Side-chain swaps in a minibinder against a Cronobacter DUF4087 protein

An isoleucine on a strand of the target is the hub of this site, with side chains from the binder's first and third helices gathered around it. The target is a DUF4087 domain-containing protein from Cronobacter, possibly a single domain of it, and the binder has 76 residues. All structures and outcomes here are computed, and no affinity has been measured.

Target sequence: MIKYNLFLFLLLCPFFTFSKEIRCGWLENPTPSNIWLADKDGEWVISLQGDREAIGIERLSGFSEKEYLNTNGNYGYGCACLLVDIDKAGGFITKIYHSDNVSLAKCKNDAALKATTSKILKEYYEK

Starting binder: GLSVDQIILLAYETKELKKDGKIGRAEAQARKAALQAALARLETMREEDGYVPPGITAGEYDARLDFAKSMISEIQ

That isoleucine is target Ile22, touched by the binder's Asp5, Ile8 and Leu9 from helix 1 and Arg64 and Phe67 from helix 3. Each mutant is built on, and compared with, the best design so far, called the current lead.

The first mutant carries Phe67Leu, and predicted affinity decreases sharply. The phenylalanine lies against target Ile22, Cys81, Leu82, Leu83, His98 and Asp100. Leucine keeps most of these but misses Leu82 and Leu83, while binder Leu9 leaves target Lys20 and Ile22. New contacts from binder Ser70 and Glu74 to target His98 do not compensate. This patch probably suits a broad, flat ring better than a branched chain.

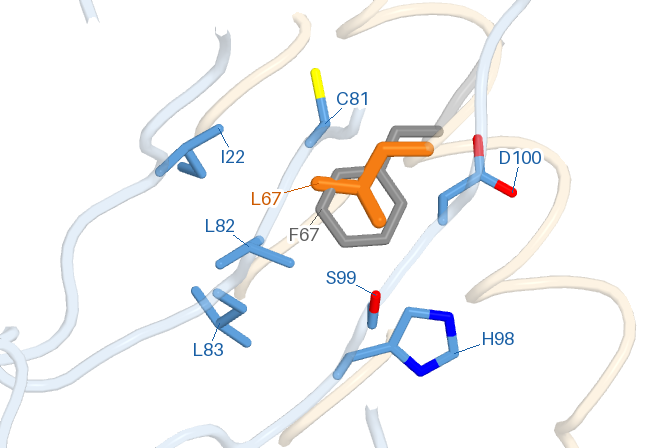
Phe67Leu among target Ile22, Cys81, Leu82, Leu83 and His98, with the old side chain gray, the new one orange and target residues blue. Throughout, dashed lines are the polar contacts of just the one model drawn; only those that persist from model to model count as bonds in the text.

Combining Leu2Arg, Arg31Phe and Phe67His brings a large decrease in predicted affinity. No reliable binding pose emerges. Binder positions 2, in a loop, and 31, in helix 2, had no stable hold on the target, so the smaller, more polar ring at 67 is the natural suspect, though this mutant cannot isolate it.

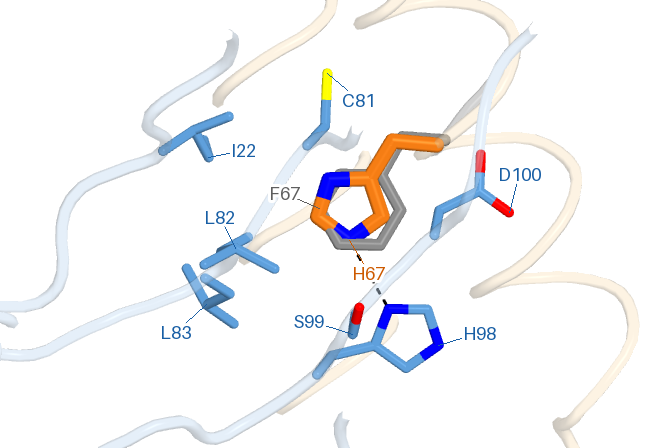
Phe67His beside target Ile22, Cys81, Leu83 and His98.

With Phe67Ser alone, predicted affinity also decreases steeply. The binder again cannot be placed with confidence. A small polar serine presumably leaves uncovered the largely nonpolar surface that phenylalanine buried.

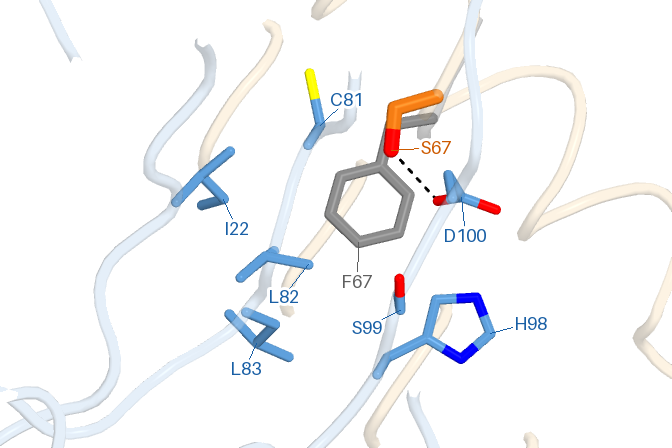
Phe67Ser facing target Ile22, Cys81, Leu83 and His98.

Glu60Asp, in helix 3, increases predicted affinity and becomes the current lead. Glutamate touched target Cys24 and formed a salt bridge with target Lys40. Aspartate, one carbon shorter, gives up both and remains near the like charge of target Asp110. The contacts do not explain the gain.

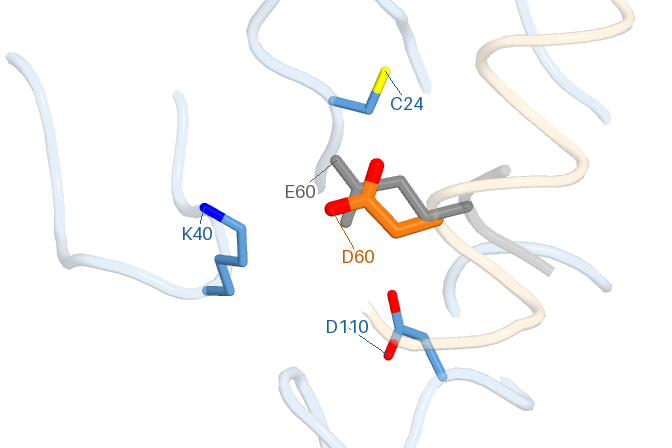
Glu60Asp with target Cys24, Lys40 and Asp110.

Next comes Ile8Met in helix 1, which decreases predicted affinity greatly. Both side chains touch target Ile22, but in the mutant binder Phe67 loses target Leu83 and picks up Ser99. The flexible methionine may support the packing around Ile22 less well than a compact isoleucine.

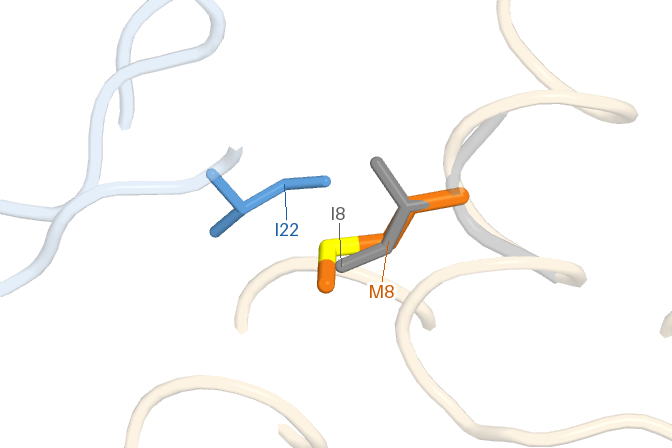
Ile8Met next to target Ile22, with the old binder laid onto the new pose.

Asp5Val produces a large decrease in predicted affinity. The aspartate rested against target Ile22, which might seem a good partner for valine, yet no dependable pose remains. Aspartate often stabilizes the beginning of a helix, and that role, or its polarity, may matter more here than nonpolar contact.

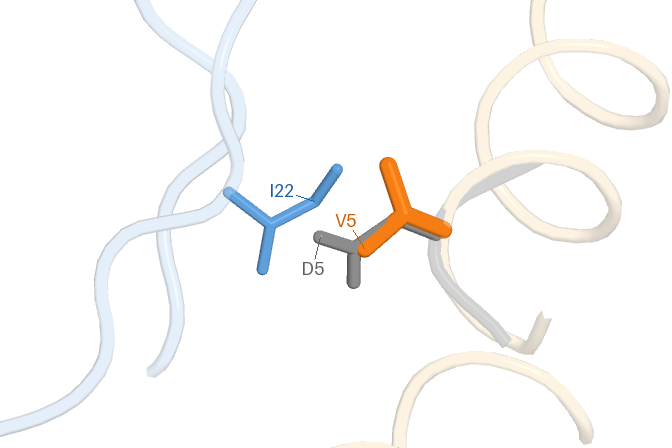
Asp5Val near target Ile22, with the mutant laid onto the earlier design's pose.

For Thr57Ile, in the loop before helix 3, predicted affinity decreases markedly. Threonine sits against target Asp110 and hydrogen-bonds to it, whereas isoleucine has no hydroxyl and touches target Ala112 instead. Binder Lys15 gains a hydrogen bond to target His98, but the lost polar anchor appears to count for more.

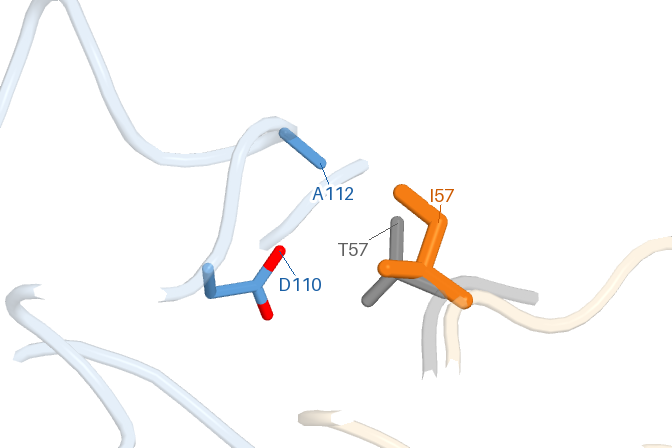
Thr57Ile with target Asp110 and Ala112.

Ala63Tyr, in helix 3, decreases predicted affinity by a wide margin. Alanine touches only target Val102. Tyrosine instead reaches target Cys24, Cys81, Lys106 and Asp110 and hydrogen-bonds to the backbone of Lys106 and Cys107. Meanwhile, the hydrogen bonds from binder Thr57 to target Asp110 and from binder Glu74 to target His98 disappear. The bulky ring seems to win its contacts by unseating others.

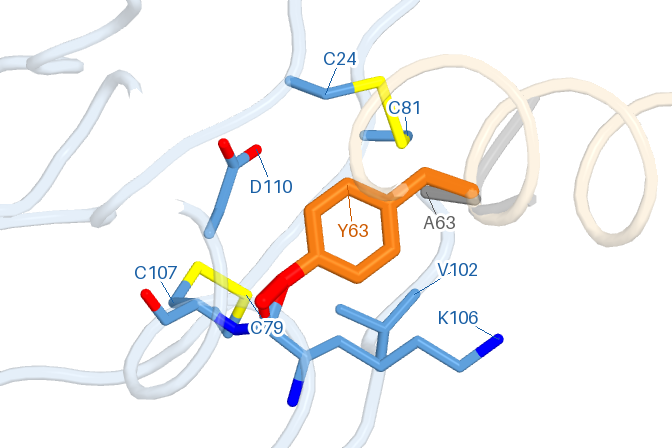
Ala63Tyr among target Cys24, Cys81, Val102, Lys106 and Asp110, with the old binder laid onto the new pose.

Leu9Ile, Arg41Glu and Phe67Tyr arrive together, and predicted affinity increases. This mutant is now the current lead, with Asp60 retained. Binder Ile9 keeps target Lys20 and trades Ile22 for Phe18, while position 41, in helix 2, stays clear of the target. Binder Tyr67 loses target Leu82 and Leu83 but keeps Ile22, Cys81, His98 and Asp100, and adds a hydrogen bond to His98. Binder Tyr12 also gains target His98, and binder Arg64 gains target Cys24. A ring that can both pack and hydrogen-bond plausibly suits this mixed surface, but no one swap can be given the credit.

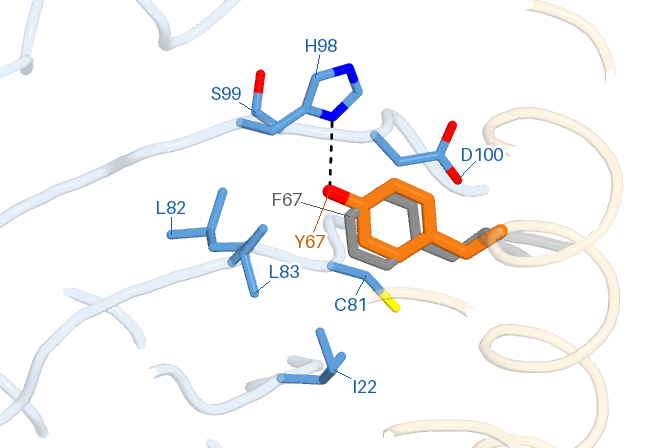
Phe67Tyr with target Ile22, Cys81, Leu83, His98 and Asp100.

The mutant with Gln6Asn, Leu10Met and Glu74Pro shows a steep decrease in predicted affinity. In helix 1, position 6 only grazes target Phe18 and position 10 makes no lasting contact, before or after. Proline at 74 drops a faint contact with target His98. Binder Ser70 gains a hydrogen bond to target Asp100, and binder Thr57 stops packing against target Asp110. These modest shifts hardly account for the result; proline may disturb the end of helix 3, but it is not tested alone.

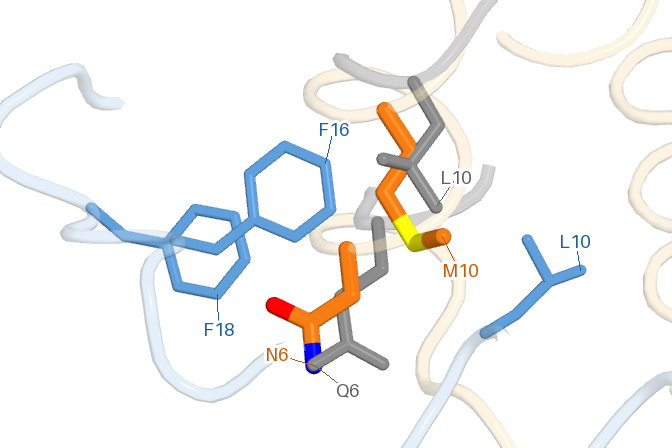
Gln6Asn and Leu10Met near the target's Leu10, Phe16 and Phe18.

Predicted affinity decreases strongly with Tyr12His, Asp66Gln and Glu74Lys. Binder Tyr12, in helix 1, spans target Lys20, Leu83, Tyr97 and His98, while the smaller histidine holds only Leu83 and Tyr97. Binder Asp66, in helix 3, forms a salt bridge with target Lys106, which neutral glutamine exchanges for contact with Val102. Binder Lys74 just brushes target Asp100 in place of His98, and binder Ile9 gains target Ile22. The reduced ring and the lost charge pair are both credible causes.

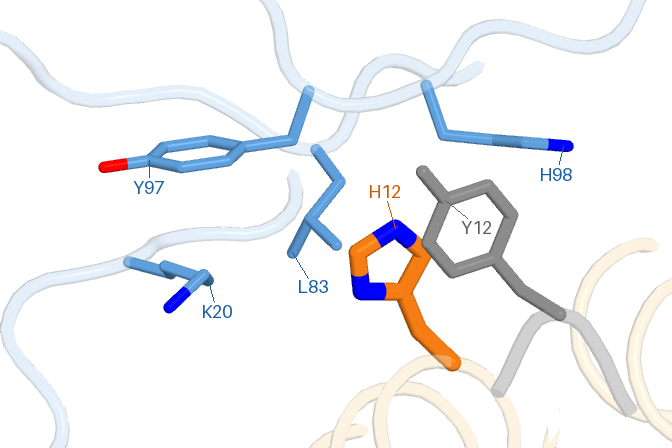
Tyr12His with target Lys20, Leu83, Tyr97 and His98.

After Arg64Tyr, predicted affinity decreases heavily. The arginine lies along target Ile22 and Cys24 and hydrogen-bonds to the Ile22 backbone, whereas the mutant has no trustworthy pose. A rigid ring probably cannot copy the long, flexible reach of arginine to that strand.

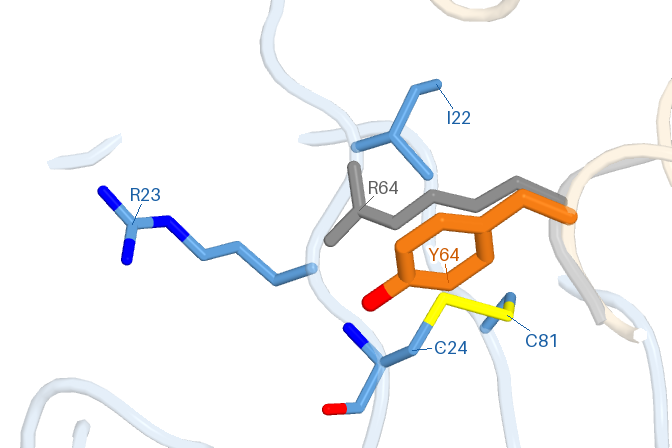
Arg64Tyr beside target Ile22, Arg23, Cys24 and Cys81, with the mutant laid onto the earlier design's pose.

Glu74Asp leaves predicted affinity essentially unchanged. The shorter side chain loses the glancing touch on target His98, which suggests that this contact contributes little. The current lead keeps Glu74.

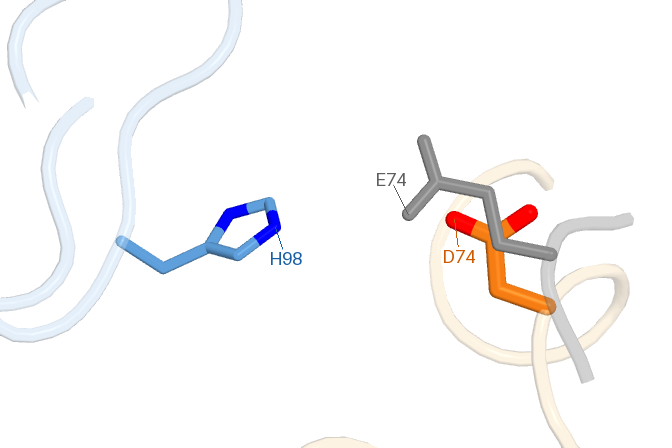
Glu74Asp near target His98.

Reversing a charge with Asp60Arg greatly decreases predicted affinity. Although it removes the like-charge pairing with target Asp110, no convincing pose is found. Target Lys40 is also nearby and could repel arginine. Since aspartate outperforms glutamate too, a short side chain may simply fit better here.

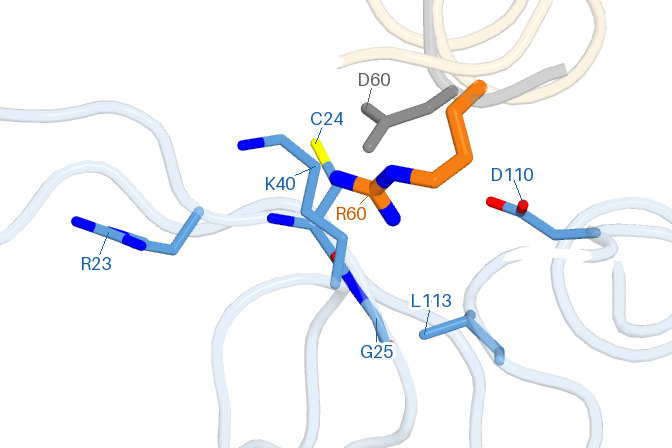
Asp60Arg among target Arg23, Cys24, Lys40 and Asp110, with the mutant laid onto the earlier design's pose.

Asp5Leu likewise causes a large decrease in predicted affinity. The pose becomes uncertain, so no contact with target Ile22 can be assigned. Leucine favors helices more than valine does yet also fares badly, pointing to the loss of aspartate's polar character as the shared problem.

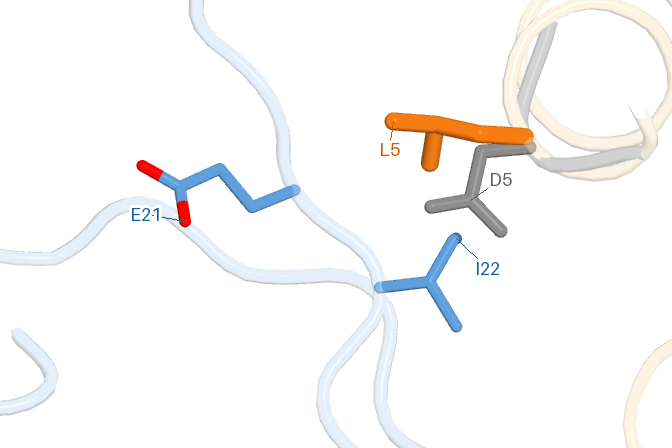
Asp5Leu near target Glu21 and Ile22, with the mutant laid onto the earlier design's pose.

When Tyr12Asn, Tyr67Phe and Met71Leu are combined, predicted affinity decreases sharply. All the replaced residues touched target His98, and the mutant has no reliable pose. Phenylalanine at 67 supported a pose in earlier designs, so losing the ring at 12 is a likelier cause, although the swaps cannot be separated.

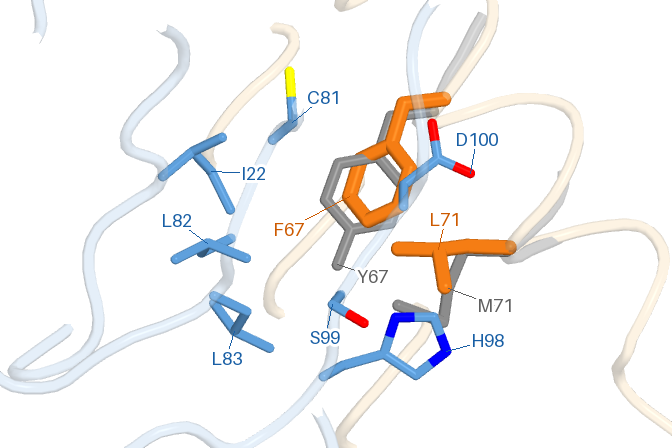
Tyr67Phe and Met71Leu near target Ile22, Leu83, His98 and Asp100, with the mutant laid onto the earlier design's pose.

The best design overall carries Leu9Ile, Arg41Glu, Glu60Asp and Phe67Tyr. Its predicted affinity is far higher than that of the starting binder, and its interface is modelled with confidence, including a salt bridge from binder Glu13 to target Lys20.

Final binder: GLSVDQIIILAYETKELKKDGKIGRAEAQARKAALQAALAELETMREEDGYVPPGITAGDYDARLDYAKSMISEIQ

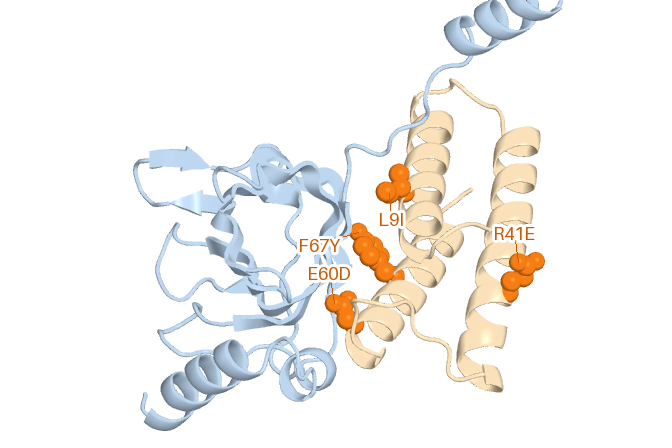
The whole final complex, with the target pale blue, the binder pale orange and side chains that differ from the start as orange spheres.

For this target, the predictions favor a large aromatic residue at binder position 67, covering target Ile22, Cys81 and His98, with Ile8 and Arg64 also against Ile22 and the arginine bonded to its backbone. They favor aspartate at 5 and 60, a small residue at 63, and threonine at 57 to hydrogen-bond with target Asp110. Binder Ile9, Tyr12 and Met71, along with Asp66 opposite target Lys106, belong to the best predicted interface, though the evidence for each comes from combined swaps. Position 74 accepts either acidic residue. The computed outcomes argue against leucine or serine at 67, nonpolar replacements at 5 or 57, methionine at 8, arginine at 60, and tyrosine at 63 or 64.